# Edits to a minibinder against a bacterial VapC toxin

The target is a bacterial VapC family toxin from a type II toxin-antitoxin system.

Target sequence: MNRFVLDCSLTMSWCFEDEKSPEGDSVLDGLIQEEREGIVPSLWRLEVVNVLNVAERRGRISTARSLLFLDFLVELPIIVDETPQDFKDILLLSKTYNLSAYDAAYLDLAARSQIPLATLDKKLKVAANDASVPLVNF

Starting binder: SRERFREFFRVFAKMMADGKVDVHEMLDLLQSFRRNGLADVEAKIKSQVPNLSDEEIEDIGDVLVKMLADEQ

Predicted complex (target, then binder):
């Protein structure tokens, strides 16, 4: 199975028409065809919910549409890695690569699992390259 | 129900893989029929997702009818 770490920025590009991108669409196509499997840290679920909550408060999406998007995500081959991450490792990654703790958690998972990272976040892309963690190219 | 959404998704997954529909069109369609009901199902599907064959439109219509009937 062709595995990769999926971050929230790429996930949420599927939710909003104005964030649609060829890279995000290519990743989604691989998931829909079940040719690839996305691996996410447990915080990913909280980040997805938080993005939806902020978008709802700003009138960008309705609650009914948010629930439909979550139903859609549940059907994709996305596996939550429940292994606890060492928060000292997260802190060191965040400081070394100038990342938020959230982005460092994705980088840590990709590095530790030795699988590529899929992200639309420019800072996280730079950090992955600096850390020799491959980026998914679709 | 969750089982019905899975059937709906599977019908669309093949069409999404072929580039005929994207996730926004799929979700827009479902939300529209939940809001407005099933009148003129095939005509509304054709107008909202214009690249589909008549057979594909019928397949979507069938699963939408099943899904919304369960929600009563």
């Amino acid at each position: 199975m062709n595995r990769f770490v999926l971050d929230c920025s790429l996930t949420m590009s599927w939710c909003f028409e104005d964030e649609k991108s060829p890279e995000g669409d290519s990743v989604l196509d691989g998931l829909i065809q079940e040719e690839r499997e996305g691996i996410v840290p447990s915080l990913w679920r909280l980040e997805v919910v938080n993005v939806l909550n902020v978008a709802e408060r700003r009138g960008r999406i309705s609650t009914a549409r948010s629930l439909l998007f979550l139903d859609f995500l549940v059907e994709l081959p996305i596996i939550v890695d429940e292994t606890p991450q060492d928060f000292k490792d997260i802190l060191l990654l965040s400081k070394t690569y100038n990342l938020s703790a959230y982005d460092a958690a994705y980088l840590d998972l990709a590095a530790r699992s030795q699988i590529p990272l899929a992200t639309l976040d420019k800072k996280l892309k730079v950090a992955a390259n600096d850390a020799s963690v491959p980026l998914v190219n679709f | 129900s969750r089982e019905r959404f899975r059937e709906f998704f599977r019908v669309f997954a093949k069409m999404m893989a072929d580039g005929k529909v994207d996730v926004h069109e799929m979700l827009d369609l479902l939300q529209s029929f939940r809001r407005n009901g099933l009148a003129d199902v095939e005509a509304k599907i054709k107008s909202q997702v214009p690249n589909l064959s008549d057979e594909e439109i019928e397949d979507i219509g069938d699963v939408l009818v099943k899904m919304l009937a369960d929600e009563q």

All structures and changes in binding described here are computed predictions, not measurements.

## 1. Position 24

With glutamine in place of the binder's His24, predicted binding is essentially unchanged. Histidine packs against the target's Cys15, Phe16 and Glu17 and hydrogen-bonds to its Trp14 backbone. Glutamine trades that packing for additional hydrogen bonds, to the Cys15 backbone and Arg65, apparently an even exchange. The starting design remains the reference, the best design so far, on which each step builds.

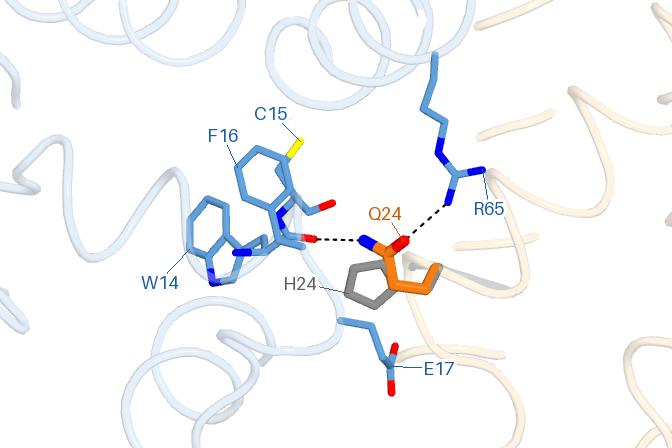
Glutamine (new, orange) in place of binder His24 (old, gray), with target Trp14, Cys15, Phe16, Glu17 and Arg65 in blue. These views use one predicted model apiece and draw its polar contacts as dashes; the text follows the consensus of the predictions, so the two can differ.

## 2. Position 5

Histidine in place of Phe5, in the binder's first helix, is expected to reduce affinity. Phenylalanine lies against the target's Asp71, Phe72 and Glu75, whereas histidine keeps only Asp71. Other contacts shift too, but the smaller, more polar ring probably covers this surface less well. Phe5 stays.

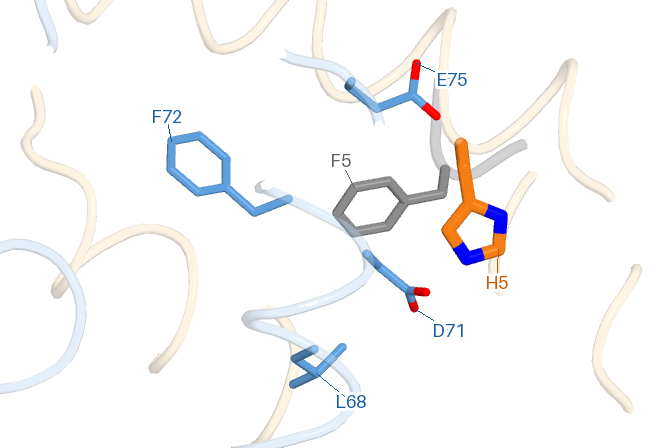
Histidine in place of Phe5, beside target Leu68, Asp71, Phe72 and Glu75.

## 3. Positions 12, 16 and 27

This step puts tryptophan in place of Phe12 and phenylalanine in place of both Met16 and Leu27. Predicted binding is stronger, and the variant becomes the reference.

Where Phe12 has no steady contact, tryptophan reaches the target's Ile32 and Phe72. The ring at binder position 16 keeps methionine's contact with Ile32 and adds Asp29. In the second helix, Phe27 retains leucine's packing on target Arg65, Leu68 and Phe69 and adds Phe72. Larger aromatic groups plausibly bury more of this mostly hydrophobic surface, although no single edit can be credited.

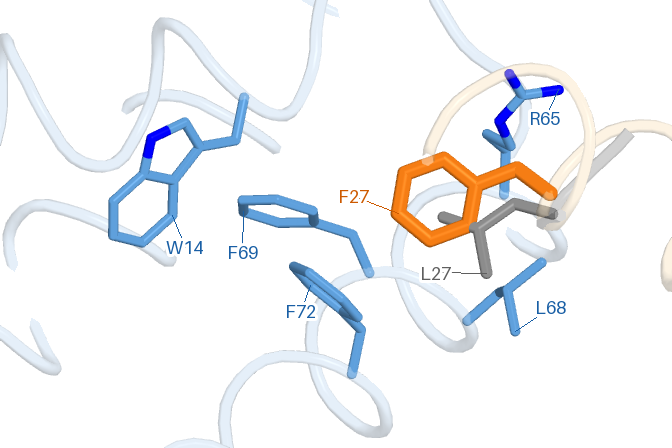
Phenylalanine in place of Leu27, among target Trp14, Arg65, Leu68, Phe69 and Phe72.

## 4. Positions 12 and 17

Arginine in place of Trp12, with isoleucine in place of Ala17, is expected to reduce affinity greatly. The variant cannot be placed reliably on the target. Arginine would bring a charge to the target's nonpolar Ile32 and Phe72, and isoleucine might crowd Gln33, which alanine only grazes. Neither edit is kept.

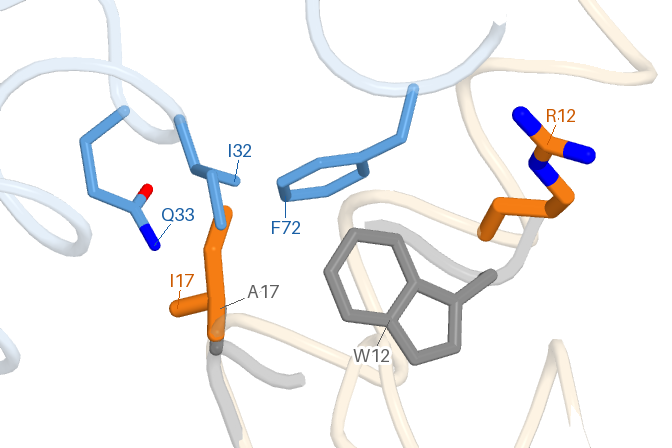
Arginine in place of Trp12 and isoleucine in place of Ala17, overlaid on the reference pose near target Ile32, Gln33 and Phe72.

## 5. Positions 5, 6 and 24

With tyrosine in place of Phe5, methionine in place of Arg6 and glutamate in place of His24, predicted binding is much weaker. No dependable complex emerges, so explanations are tentative. The edits add a hydroxyl to a well-packed ring, remove Arg6's salt bridge to target Glu75, and may set a negative charge against target Glu17. The reference stands.

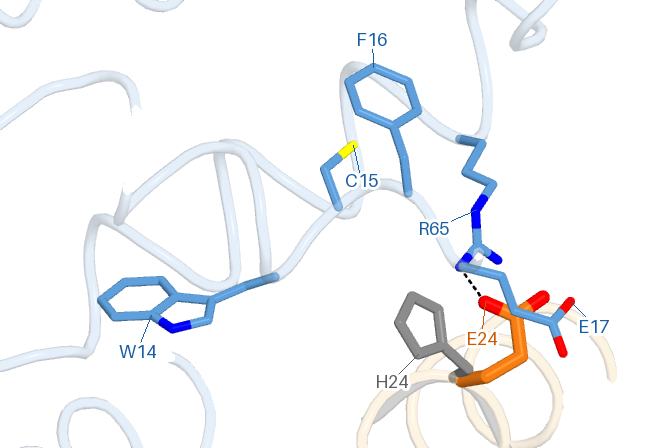
Glutamate in place of His24, with target Trp14, Cys15, Phe16, Glu17 and Arg65.

## 6. Position 24

Lysine in place of His24 weakens predicted binding. It touches the target's Glu17 without forming a salt bridge and loses Cys15 and Phe16, while binder Gln31 loses its hydrogen bond to target Ser62. Unlike glutamine, lysine seems to offer nothing in exchange for the lost packing. Histidine is retained.

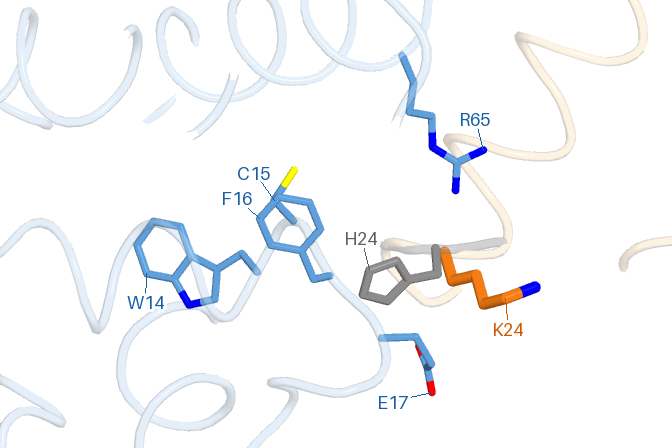
Lysine in place of His24, with target Trp14, Cys15, Phe16, Glu17 and Arg65.

## 7. Positions 6 and 9

Asparagine in place of Arg6 and tyrosine in place of Phe9 are together expected to reduce affinity sharply. Asparagine replaces the salt bridge to target Glu75 with a hydrogen bond. Tyrosine keeps the target's Phe72 and Glu75 but loses Leu76, and binder Phe5 loses target Leu68. The hydroxyl may suit this nonpolar site poorly, though the edits cannot be separated. Both are dropped.

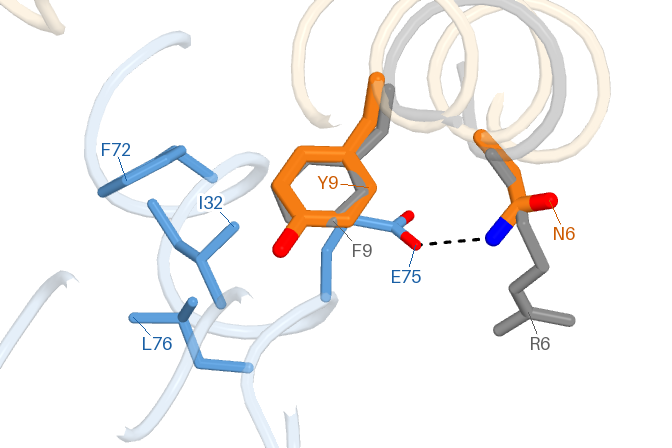
Tyrosine in place of Phe9 and asparagine in place of Arg6, near target Ile32, Phe72, Glu75 and Leu76.

## 8. Positions 13, 23 and 24

Valine in place of Ala13, phenylalanine in place of Val23 and lysine in place of His24 make predicted binding far weaker. The binding pose is uncertain. Ala13 skims the target's Ile32 and Val23 rests on its Phe72, so extra bulk may not fit, compounding the penalty already seen for lysine. The reference is unchanged.

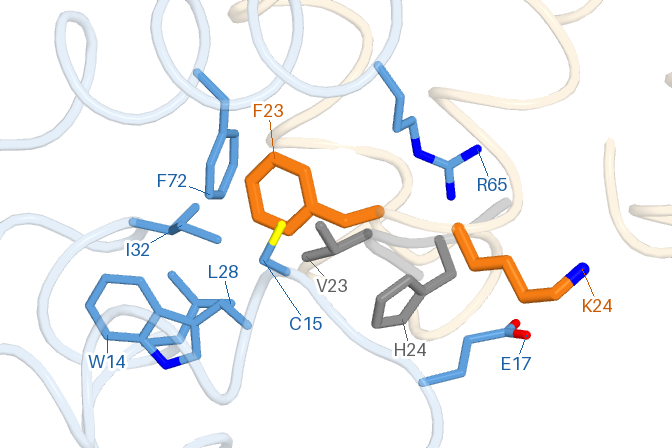
Phenylalanine in place of Val23 and lysine in place of His24, overlaid on the reference pose near target Trp14, Cys15, Glu17, Leu28, Ile32, Arg65 and Phe72.

## 9. Position 6

Lysine in place of Arg6 leaves expected affinity about the same. It still packs against target Glu75 but lacks the salt bridge, suggesting that this ion pair is dispensable, at least while a long, positive side chain remains. Arginine stays.

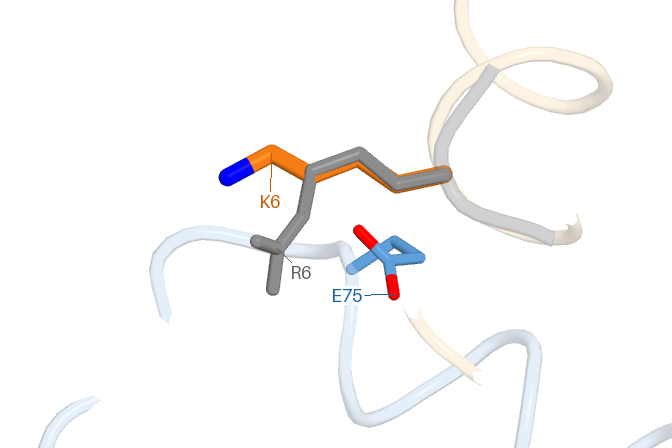
Lysine in place of Arg6, beside target Glu75.

## 10. Positions 9 and 27

Predicted binding is much weaker with alanine in place of Phe9 and leucine in place of Phe27. No reliable pose is found. Both rings normally meet the target's Phe72, and Phe9 also covers Glu75 and Leu76. Since the starting design accommodates leucine at 27, the alanine is the likelier main cause. Both rings are kept.

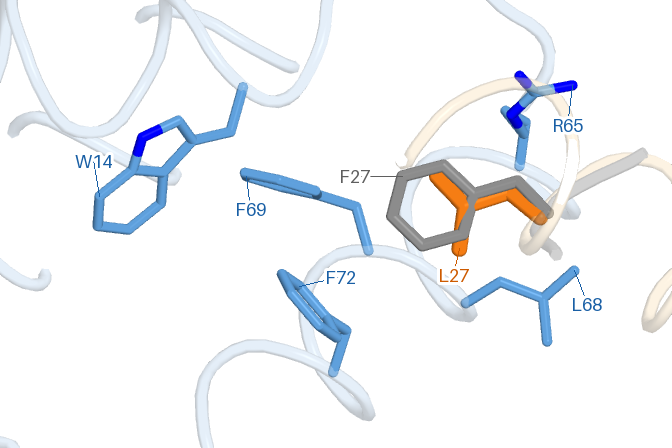
Leucine in place of Phe27, among target Trp14, Arg65, Leu68, Phe69 and Phe72.

## 11. Positions 9, 26 and 30

Arginine in place of Phe9, phenylalanine in place of Met26 and valine in place of Leu30 are expected to reduce affinity substantially. Arginine hydrogen-bonds to the backbone of target Glu75 and still touches Phe72, but loses Leu76. Binder positions 26 and 30 keep their respective partners, Phe72 and Leu68. A charge on this hydrophobic patch is a plausible cause, though not an isolated one. The variant is set aside.

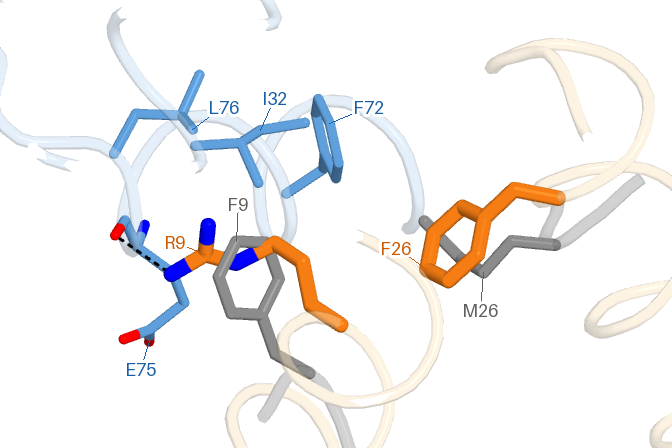
Arginine in place of Phe9 and phenylalanine in place of Met26, near target Ile32, Phe72, Glu75 and Leu76.

## 12. Positions 9 and 34

With histidine in place of Phe9 and leucine in place of Arg34, predicted binding is far weaker. The complex is not modelled with confidence. Arg34 only brushes the target's Leu68, so suspicion falls on the smaller, more polar ring at position 9. Neither edit is carried forward.

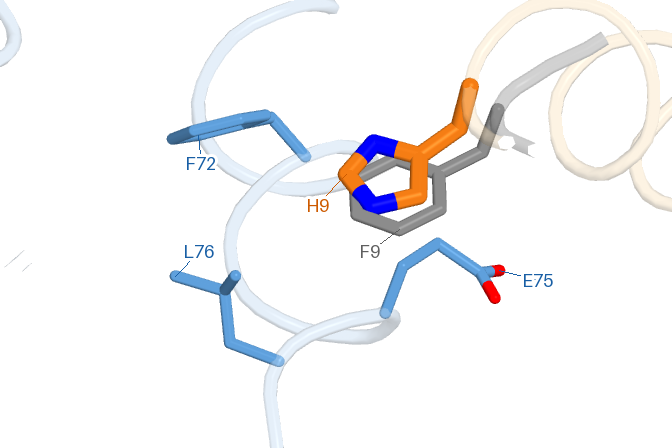
Histidine in place of Phe9, with target Phe72, Glu75 and Leu76.

## 13. Positions 30 and 62

Isoleucine in place of Leu30, with glutamate in place of Asp62, is expected to enhance affinity. The contacts do not explain why. Isoleucine packs on target Leu68 as leucine does, neither acidic residue in the binder's fourth helix steadily touches the target, and binder Gln31 loses its hydrogen bond to target Ser62. Both edits enter the reference.

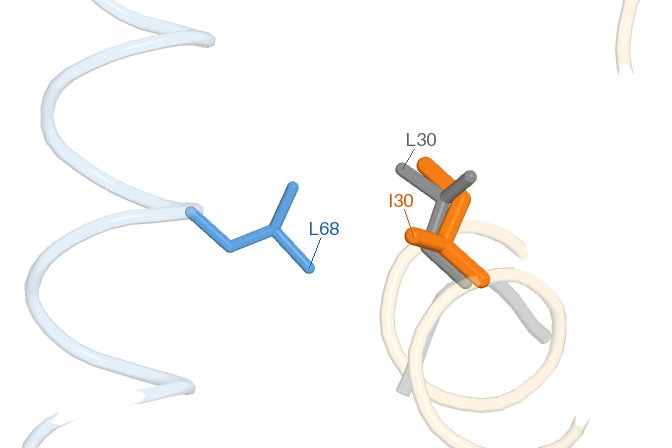
Isoleucine in place of Leu30, against target Leu68.

## 14. Position 16

With tryptophan in place of Phe16, predicted binding is stronger. The indole keeps the packing on target Asp29 and Ile32, extends to Leu28 and hydrogen-bonds to Asp29. A broad ring bearing an NH donor appears well matched to this junction of hydrophobic and acidic residues. Elsewhere, binder Asp22 regains a salt bridge with target Lys20. This variant becomes the reference.

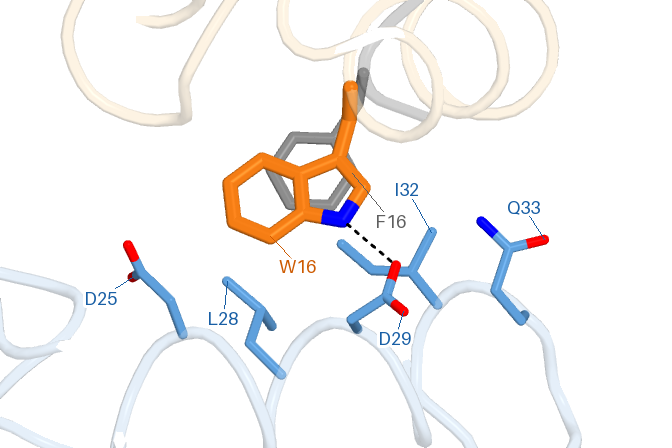
Tryptophan in place of Phe16, with target Asp25, Leu28, Asp29, Ile32 and Gln33.

## 15. Position 31

Glutamate in place of Gln31 makes little difference to predicted binding. Glutamine hydrogen-bonds to target Arg65 and packs on it and Leu68. Glutamate forms a salt bridge with Arg65 and a hydrogen bond to its backbone, but loses Leu68. That loss, or the cost of desolvating a charge, may cancel the gain. Glutamine is retained.

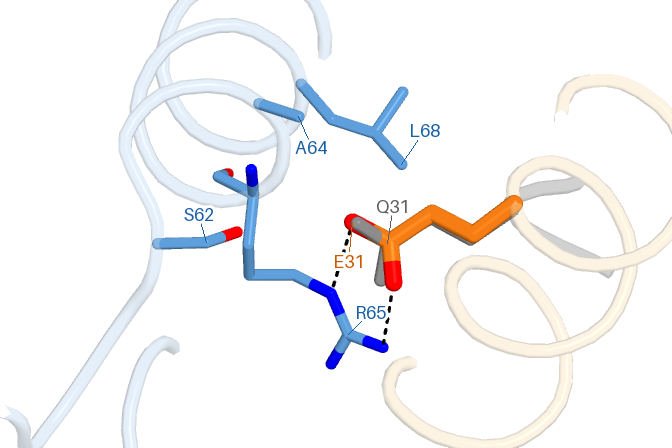
Glutamate in place of Gln31, near target Ser62, Ala64, Arg65 and Leu68.

## 16. Positions 16, 24 and 27

Glutamate in place of Trp16, tyrosine in place of His24 and valine in place of Phe27 are expected to reduce affinity greatly. Glutamate loses the target's Leu28 and sits near the like-charged Asp29, while valine falls short of Phe69 and Phe72. Tyrosine finds new contacts with the target's Ser13 backbone, Trp14 and Lys20, but these apparently cannot offset the repulsion and lost packing. The reference holds.

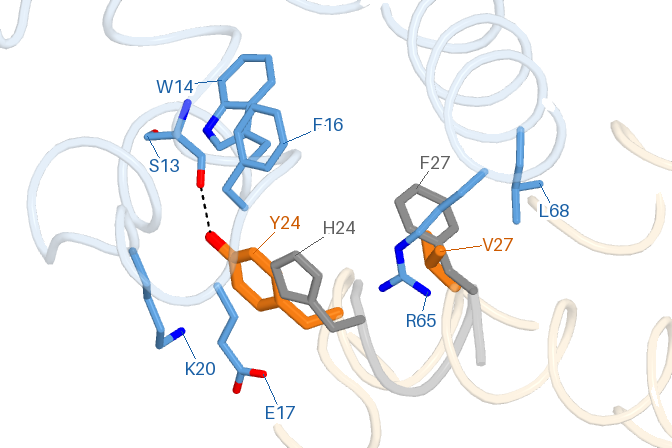
Tyrosine in place of His24 and valine in place of Phe27, with target Ser13, Trp14, Phe16, Glu17, Lys20, Arg65 and Leu68.

## 17. Positions 15 and 31

Alanine in place of Met15, with glutamate in place of Gln31, makes predicted binding much weaker. Glutamate behaves at target Arg65 as in step 15, where it is neutral alone, which implicates the alanine. Neither residue at binder position 15 steadily contacts the target, so methionine may instead support the binder's own fold. Neither edit is kept.

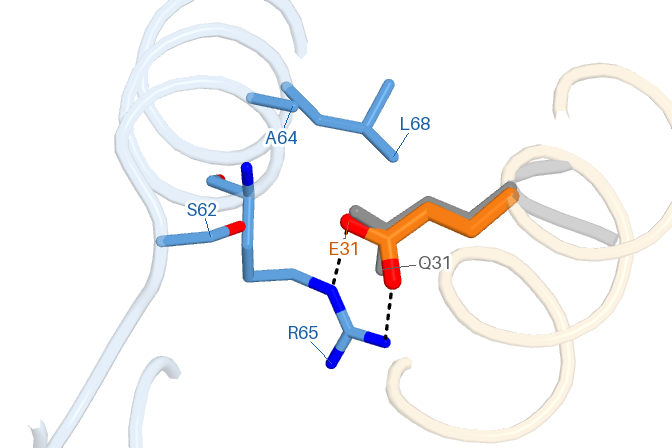
Glutamate in place of Gln31, near target Ser62, Ala64, Arg65 and Leu68.

## The resulting design

The best design is the reference from step 14, whose predicted binding is far stronger than that of the starting design. It carries Trp12, Trp16, Phe27, Ile30 and Glu62, and its interface is modelled with confidence.

Final binder: SRERFREFFRVWAKMWADGKVDVHEMFDLIQSFRRNGLADVEAKIKSQVPNLSDEEIEDIGEVLVKMLADEQ

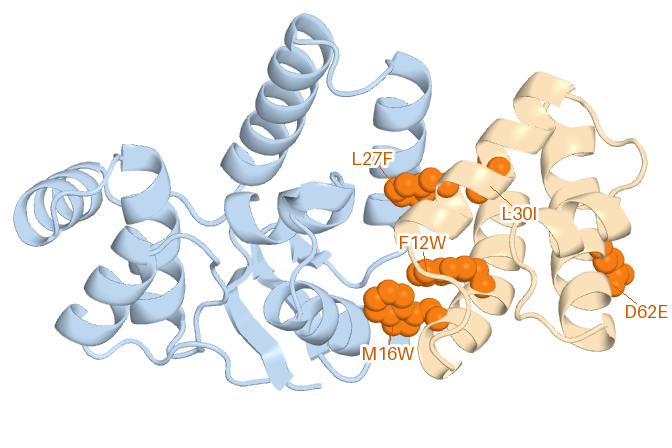
The final complex, with the target pale blue, the binder pale orange and side chains that differ from the start as orange spheres.

## What the target asks of a binder

The predictions favor broad hydrophobic coverage of the target's Phe72 and its neighbors Ile32, Leu68, Phe69 and Leu76. The binder supplies this through the aromatic Phe5, Phe9, Trp12 and Phe27, supported by the aliphatic Val23, Met26 and Ile30. Tryptophan at 16 is the best-isolated gain, combining nonpolar packing with a hydrogen bond to target Asp29.

Polar positions allow some latitude: histidine or glutamine at 24, arginine or lysine at 6, and glutamine or glutamate at 31. Binder Arg2, Asp22 and Asp28 form salt bridges with target Asp71, Lys20 and Arg65, respectively, but their contributions are untested.

The predictions disfavor histidine at 5, lysine at 24 and alanine at 15. On the less direct evidence of combined edits, they also argue against replacing Phe9, placing a charge at 12 or an acid at 16, and shrinking Phe27.